A nanobody against a Pseudomonas acyl carrier protein

A tryptophan, the only one in the target, lies at one end of a largely helical site that mixes hydrophobic side chains with glutamates. The target is an acyl carrier protein from Pseudomonas, and the binder is a nanobody. Every structure and binding outcome here comes from computation rather than experiment.

Target sequence: MRSRLYIAFQLQWILASFLEQSLHRIQPNVTLDELGADSFDVVELQAIVEETFSISIPRQIRTYTTFADLVELVCSLLPPR

Starting nanobody: QVQLVESGGGLVQPGGSLRLSCVASGFTSTSYFSNWFRQAPGKEREFVAGVTSSGSRTYYADSVKGRFTVSRDDAKNTVYLQMNSLKPEDTGVYYCKRFDIVRIELLWGQGTQVTVSS

Predicted complex (target, then binder):
């Protein structure tokens, strides 16, 4: 079972590496476009997250999606114990 | 250290075809997403095509859809971009990018020039 903290840490690393940002830029209220993501980046990021966590995200994430939104989304889609 | 090397660029007439290759050297896994980008002189780098780690999904910029096909050959550590019906607007330096989802690592190649001209 993956804790919320572990999921948040994984997502933080994915965002930082994929968008070429330092980890400290990945704060709860930061949006993906503030991290440099354009509309295509969010499409690819969604596919990366889906494969990383073996989940299916039901709707397209947006450039204005925050890091906290993404953490909540992924946590809500992971199977219970 | 893993490096990405693009090849297959060149000069071609409008309507022609080229096949680009992106070869990874060094240790790598098959758990990566791969994209092609291009950059024309004086313009920003733009997305061209991408393929997921399983290869089950491919996606394309509207400007190339139906003309370009991205594919991967994991045995050769290679991703291809088949470019058909080339137009002068396709001219630019083509870069491959990989995102390894296990190592959480982004890699860029150095680019290969494609010129579509009479």
């Amino acid at each position: 079972m993956r804790s919320r903290l572990y999921i948040a840490f994984q997502l933080q690393w994915i965002l930082a590496s994929f968008l070429e940002q330092s980890l400290h830029r990945i704060q709860p209220n930061v949006t993906l476009d503030e991290l440099g993501a354009d509309s295509f980046d969010v499409v690819e990021l969604q596919a990366i997250v889906e494969e990383t966590f073996s989940i299916s995200i039901p709707r397209q994430i947006r450039t204005y999606t925050t890091f906290a939104d993404l953490v909540e989304l992924v946590c809500s889609l992971l199977p219970p114990r | 250290q893993v490096q990405l090397v693009e090849s297959g660029g060149g000069l071609v007439q409008p309507g022609g075809s080229l096949r680009l290759s992106c070869v990874a050297s060094g240790f790598t896994s098959t758990s990566y997403f791969s994209n092609w980008f291009r950059q024309a002189p004086g313009k920003e780098r733009e997305f061209v095509a991408g393929v997921t780690s399983s290869g089950s999904r491919t996606y394309y910029a509207d400007s190339v859809k139906g003309r370009f096909t991205v594919s991967r050959d994991d045995a050769k550590n290679t991703v291809y971009l088949q470019m058909n019906s080339l137009k002068p607007e396709d001219t630019g330096v083509y870069y491959c990018k990989r995102f390894d989802i296990v190592r959480i690592e982004l890699l860029w190649g150095q680019g290969t020039q494609v010129t579509v001209s009479s």

Numbering is sequential along each chain rather than by an antibody scheme. All edits are to the binder, each made on the best design so far, and the contact partners named are target residues.

Mutant 1 has isoleucine in place of Leu106, a CDR3 residue resting against Glu20 in a target loop. Predicted binding is far weaker than for the starting design. No reliable pose emerges, suggesting that side-chain shape matters here even when size is conserved.

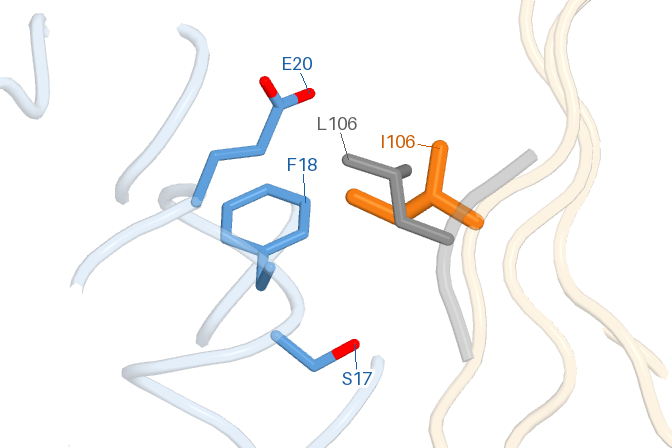
Isoleucine in place of Leu106 near Ser17, Phe18 and Glu20, with the old side chain gray, the new one orange and target residues blue. In every panel, a dashed line is a polar contact in that particular model; a bond that most other predictions lack is treated as absent in the text.

Mutant 2 has threonine in place of Ser54 (CDR2), which grazes Glu51, and aspartate in place of Phe99 (CDR3), which packs against Ile14, Ser17, Phe18 and Ile48. Its predicted binding trails far behind the starting design's. The pose is uncertain. A charge probably suits this hydrophobic patch poorly, although the edits are not separated.

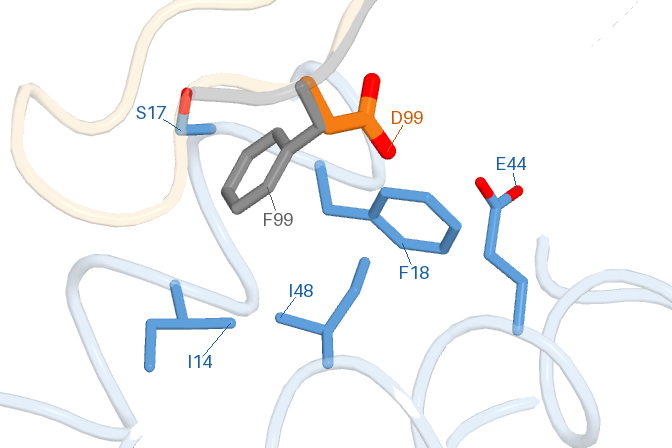
Aspartate in place of Phe99, laid onto the earlier pose near Ile14, Phe18 and Ile48.

Mutant 3 changes CDR3 twice, with histidine in place of Lys97, which brushes Phe18 and Glu44, and tyrosine in place of Ile104, which contacts Trp13 and Ile14 and makes a backbone hydrogen bond to Ser17. Modeling suggests that the pair greatly loosens binding. No dependable complex results; lost charge or added bulk could be responsible.

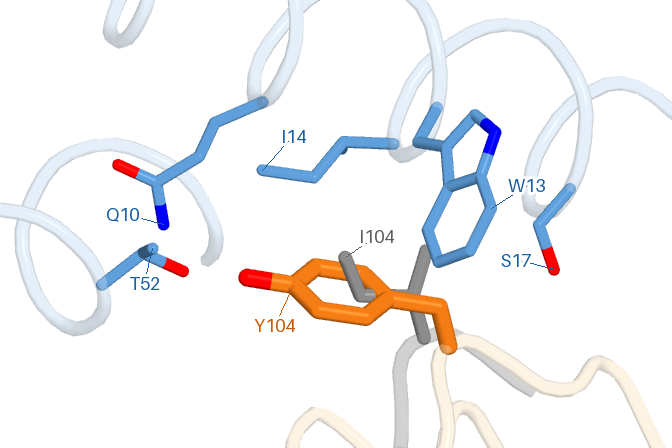
Tyrosine in place of Ile104, laid onto the earlier pose near Trp13, Ile14 and Ser17.

Mutant 4 has methionine in place of Phe99, the ring against Ile14, Ser17, Phe18 and Ile48. It is predicted to bind much more loosely, and its placement is unresolved. Methionine is also hydrophobic, so the patch may need a broad, rigid ring.

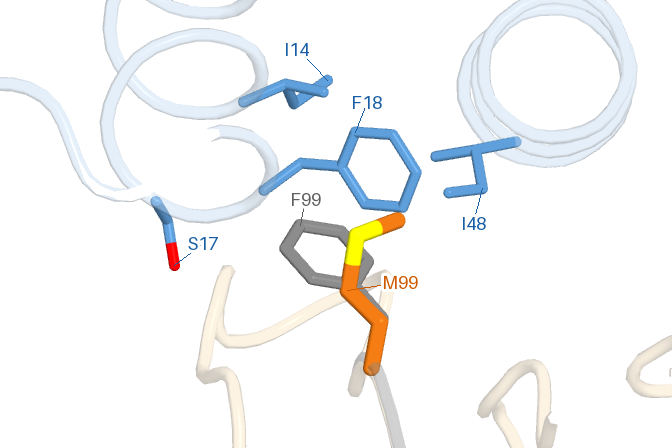
Methionine in place of Phe99, laid onto the earlier pose near Ile14, Phe18 and Ile48.

Mutant 5 has serine in place of Leu106, the neighbor of Glu20. Following this edit, the binder is expected to hold the target less tightly. The pose is again unreliable, possibly because serine offers too little packing surface.

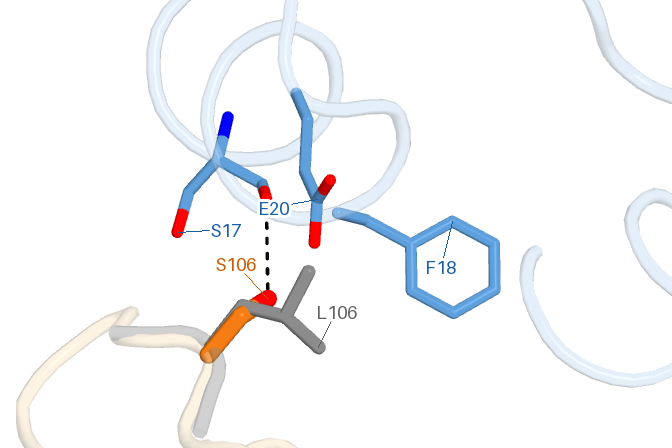
Serine in place of Leu106 near Ser17, Phe18 and Glu20.

Mutant 6 has phenylalanine in place of the same Leu106, beside Glu20. Against the starting design, computed binding is far weaker, with no trustworthy pose. Since smaller, larger and differently branched residues all fare worse, leucine's particular shape appears to matter.

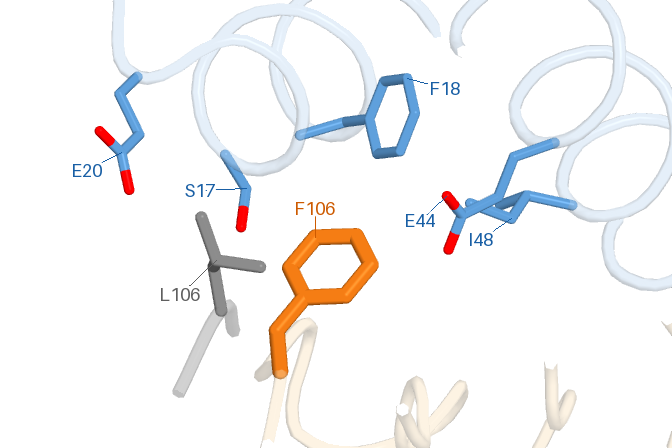
Phenylalanine in place of Leu106 near Phe18, Glu20 and Glu44.

Mutant 7 has arginine in place of Lys97, which only skims Phe18 and Glu44. Its predicted binding surpasses the starting design's, making it the best design so far. Arg97 forms a salt bridge with Glu44, and Leu106 gains a backbone hydrogen bond to Ser17. Arginine's longer reach and broad charged group probably suit the glutamate better.

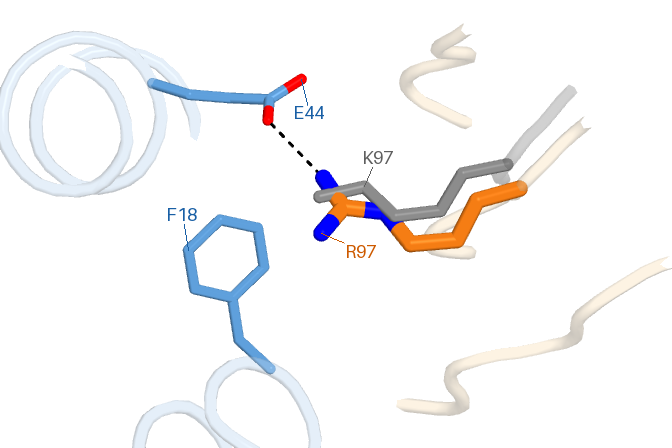
Arginine in place of Lys97 near Phe18 and Glu44.

Mutant 8 has serine in place of Thr30, a CDR1 residue without lasting target contact. The modeled complex suggests essentially unchanged binding, and the edit is not kept. Ser30 also stays off the target, which likely explains the result, although the binder's Tyr59 loses its packing on Phe40.

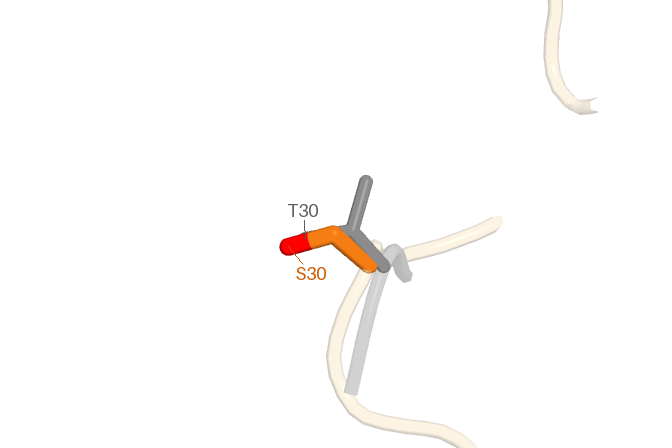
Serine in place of Thr30, with no target residue close enough to draw.

Mutant 9 has glutamine in place of Tyr59, which lies against Phe40 and Val43 from CDR2. It is predicted to bind more tightly and becomes the best design so far, retaining Arg97. Gln59 touches the same two residues, while Leu106 loses its backbone bond to Ser17. These contacts do not explain the gain.

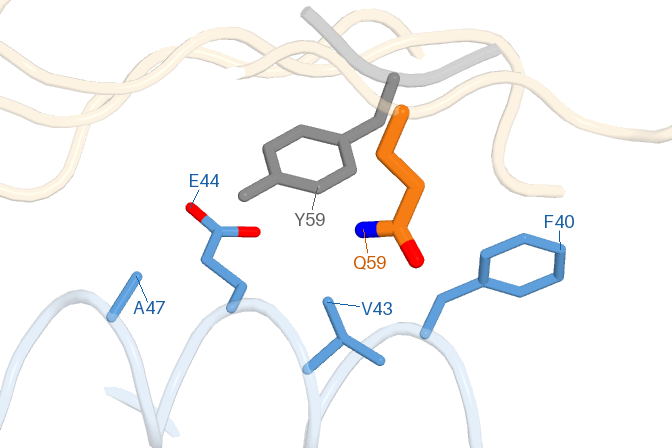
Glutamine in place of Tyr59 near Phe40 and Val43.

Mutant 10 has leucine in place of Arg57 (CDR2), which pairs with Glu50, and histidine in place of Arg97, which pairs with Glu44 and now packs on Phe18. The binder is then expected to hold the target far less tightly. No credible pose remains. Removing two salt-bridging residues is the likely cause, though their shares are unknown.

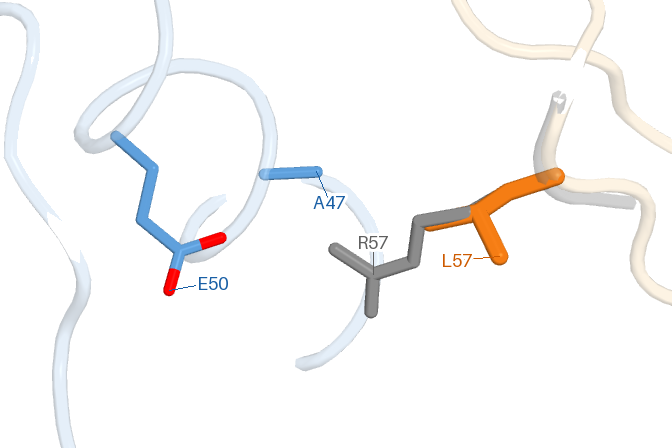
Leucine in place of Arg57, laid onto the earlier pose near Ala47 and Glu50.

Mutant 11 has tryptophan in place of Ser53 (CDR2), which hydrogen-bonds to Glu51, and tyrosine in place of Glu105 (CDR3), which grazes Ser17. Relative to the best design so far, predicted binding is far weaker. The pose is indeterminate; losing serine's small hydrogen-bonding group may contribute, but neither edit is isolated.

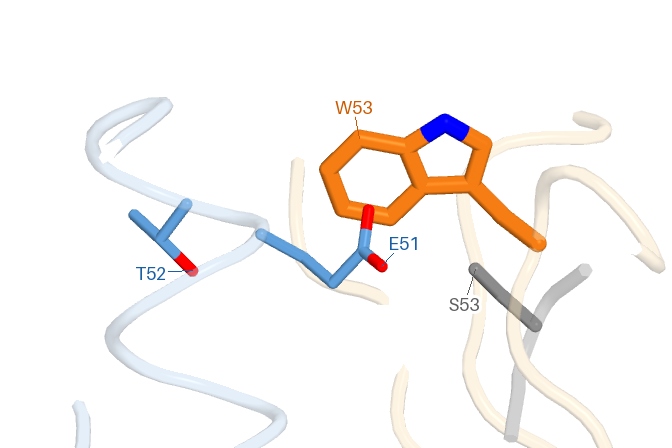
Tryptophan in place of Ser53 near Glu51 and Thr52.

Mutant 12 has arginine in place of both Gln59, which contacts Phe40 and Val43, and Leu106, which in this design contacts Phe18 and Glu20. Its computed binding falls far short of the best design so far, and the pose shifts. Arg59 contacts Gln46 and pairs with Glu50, while Arg106 pairs with Asp41, packs on Phe18 and hydrogen-bonds to its backbone. The binder's Phe33 and Asn35 lose Glu44, and its Phe37 and Arg45 replace Phe47 against Phe40. The new salt bridges apparently cannot offset the disrupted fit.

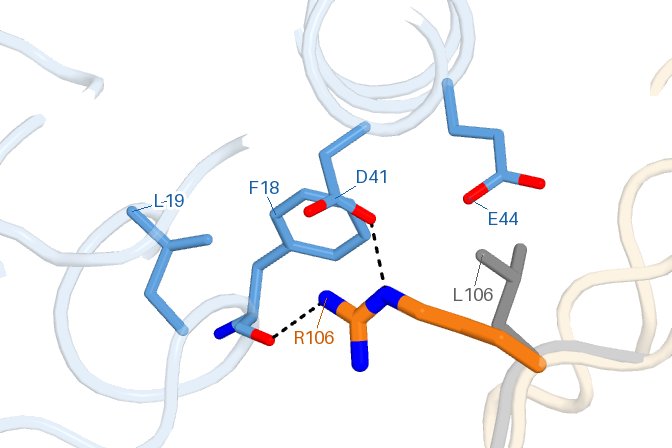
Arginine in place of Leu106 near Phe18, Asp41 and Glu44, with the old binder laid onto the new pose.

Mutant 13 has lysine in place of Ser53 and glycine in place of Arg57, the partners of Glu51 and Glu50 respectively. Modeling indicates that these edits greatly loosen binding. The binder docks differently, with Lys53 against Phe18 and paired with Asp41 and Glu44, and Gly57 making no stable contact. The two original CDR2 interactions may together help set its orientation.

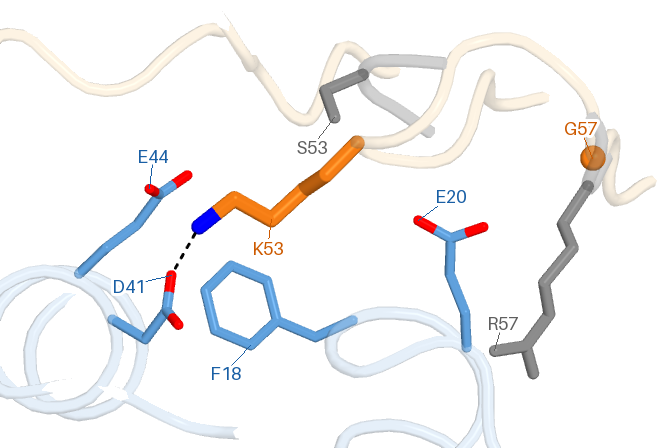
Lysine in place of Ser53 and glycine in place of Arg57, with the old binder laid onto the new pose and Phe18, Asp41 and Glu44 drawn.

Mutant 14 has tyrosine in place of Gln59, which touches Phe40 and Val43, and proline in place of Arg103, a CDR3 residue with no persistent contact. It is predicted to bind more loosely. Tyr59 touches only Val43, Pro103 stays off the target, Ile101 loses its contact with Ile48, and Ile104 loses its backbone bond to Ser17. Reversing the earlier glutamine edit probably contributes, and proline may distort the loop.

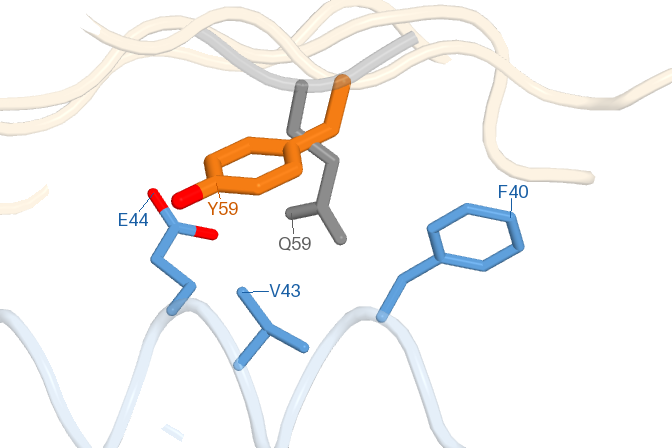
Tyrosine in place of Gln59 near Phe40, Val43 and Glu44.

Mutant 15 has tyrosine in place of Phe33, the CDR1 ring lying across Glu44, Ala47, Ile48 and Glu51. With this edit, the expected hold on the target is far weaker. No convincing pose is found, suggesting little tolerance for an added hydroxyl.

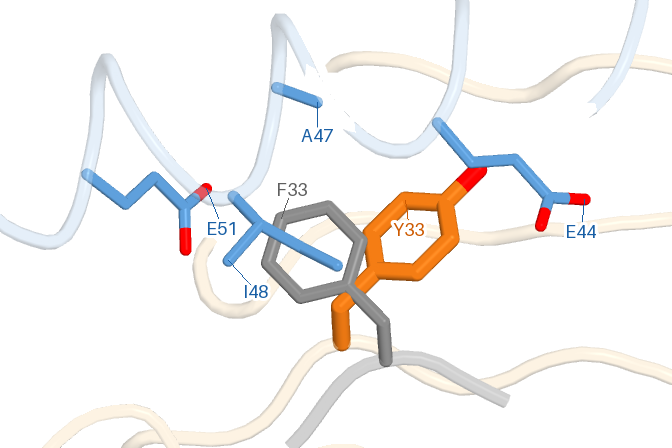
Tyrosine in place of Phe33 near Glu44, Ala47, Ile48 and Glu51.

Mutant 16 has histidine in place of Phe33, at the same four-residue patch. Compared with the best design so far, modeled binding is weaker. His33 keeps all four contacts and adds a hydrogen bond to Glu51, but the binder's Ile101 loses Ile48. A nonpolar ring seems to be worth more than the extra bond.

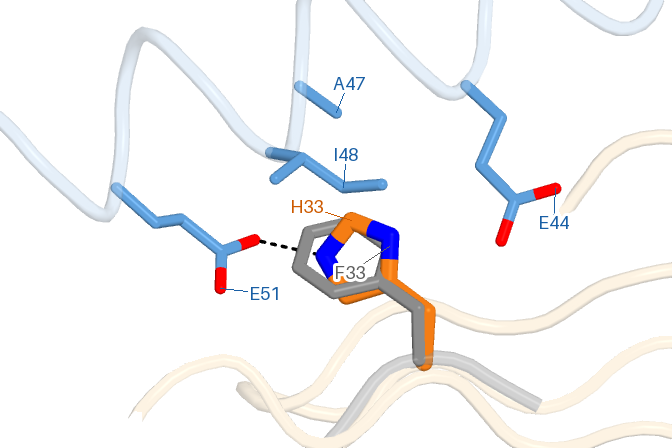
Histidine in place of Phe33 near Glu44, Ala47, Ile48 and Glu51.

Mutant 17 has leucine in place of Ile104, which packs on Trp13 and Ile14 and bonds through its backbone to Ser17, and arginine in place of Glu105, which brushes Ser17. Its predicted binding exceeds that of the best design so far, and both edits are carried forward. Leu104 keeps the packing without the hydrogen bond, and Arg105 makes no steady contact. The binder's Arg57 gains packing on Ala47, while its Trp108 loses a hydrogen bond to Glu20. Better leucine fit or a more positive charge near an acidic site could each explain the gain.

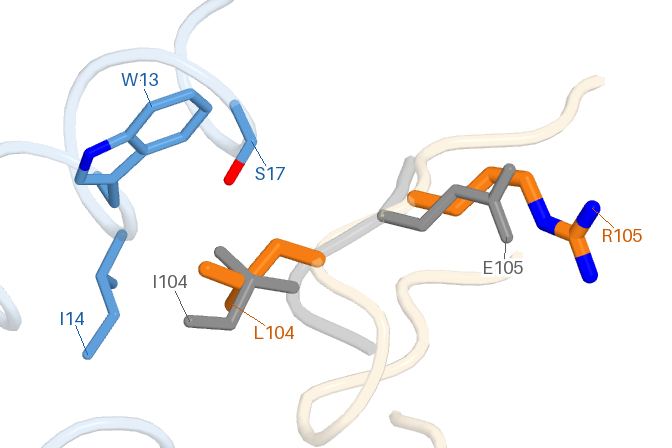
Leucine in place of Ile104 and arginine in place of Glu105 near Trp13, Ile14 and Ser17.

Mutant 18 has tyrosine in place of the binder's Thr52, a CDR2 residue that lightly touches Ala47 and Glu51. The model suggests that this loosens binding. Tyr52 packs on Ala47, so the contacts alone do not account for the loss.

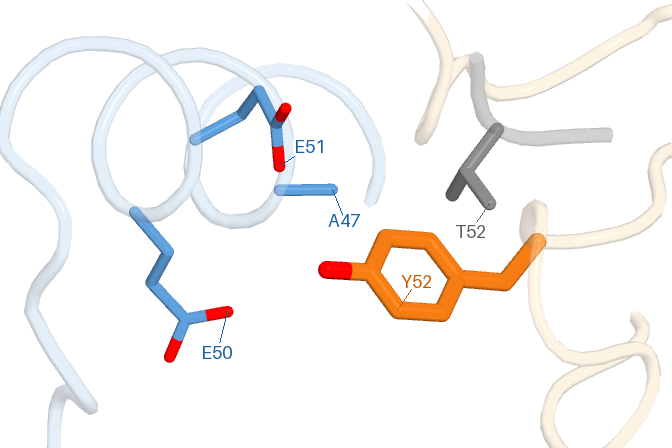
Tyrosine in place of Thr52 near Ala47, Glu50 and Glu51.

Mutant 19 has glutamate in place of Phe33, which covers Glu44, Ala47, Ile48 and Glu51. It is predicted to bind far more loosely, with no settled pose. Like tyrosine and histidine, glutamate adds polarity over hydrophobic residues, and it probably also repels the flanking glutamates.

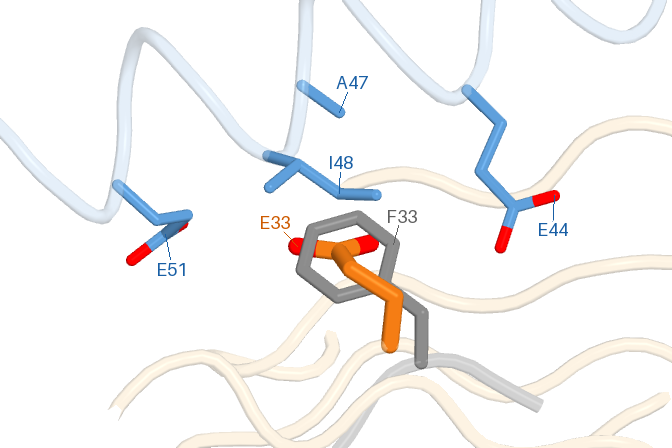
Glutamate in place of Phe33 near Glu44, Ala47, Ile48 and Glu51.

Mutant 17 is the best design overall, carrying Gln59, Arg97, Leu104 and Arg105. Its interface is modeled with confidence, and its predicted binding is far stronger than the starting design's.

Final nanobody: QVQLVESGGGLVQPGGSLRLSCVASGFTSTSYFSNWFRQAPGKEREFVAGVTSSGSRTQYADSVKGRFTVSRDDAKNTVYLQMNSLKPEDTGVYYCRRFDIVRLRLLWGQGTQVTVSS

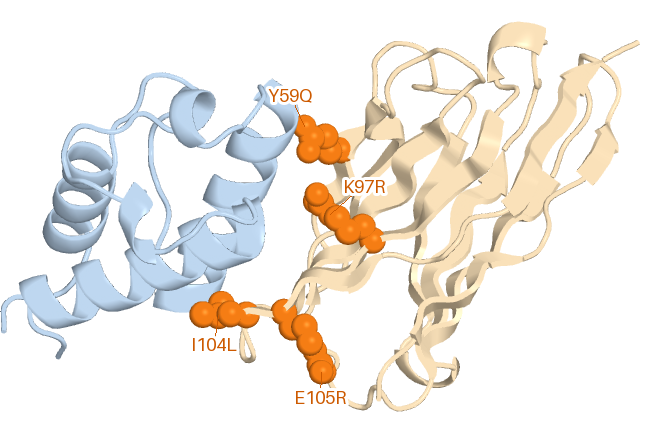
The final complex, with the target pale blue, the binder pale orange and side chains that differ from the start as orange spheres.

For this target, the predictions favor a close-fitting hydrophobic center bordered by partners for its glutamates. The binder's Phe33 and Phe99 supply nonpolar rings over Ala47, Ile48 and Phe18, with Ile101 also on Ile48. Leucine suits position 104 against Trp13 and Ile14, and position 106 against Glu20, while framework Phe47 and the polar Gln59 cover Phe40. Arg97 and Asn35 engage Glu44, Arg57 pairs with Glu50, and the small Ser53 hydrogen-bonds to Glu51. Arg105 is supported only in combination with Leu104.

The predictions disfavor polar or charged residues at binder position 33, loss of the ring at 99, a bulky ring at 52, and every tested replacement of Leu106. They also disfavor combinations that remove the glutamate partners, or that gain salt bridges by displacing the binder from this pose.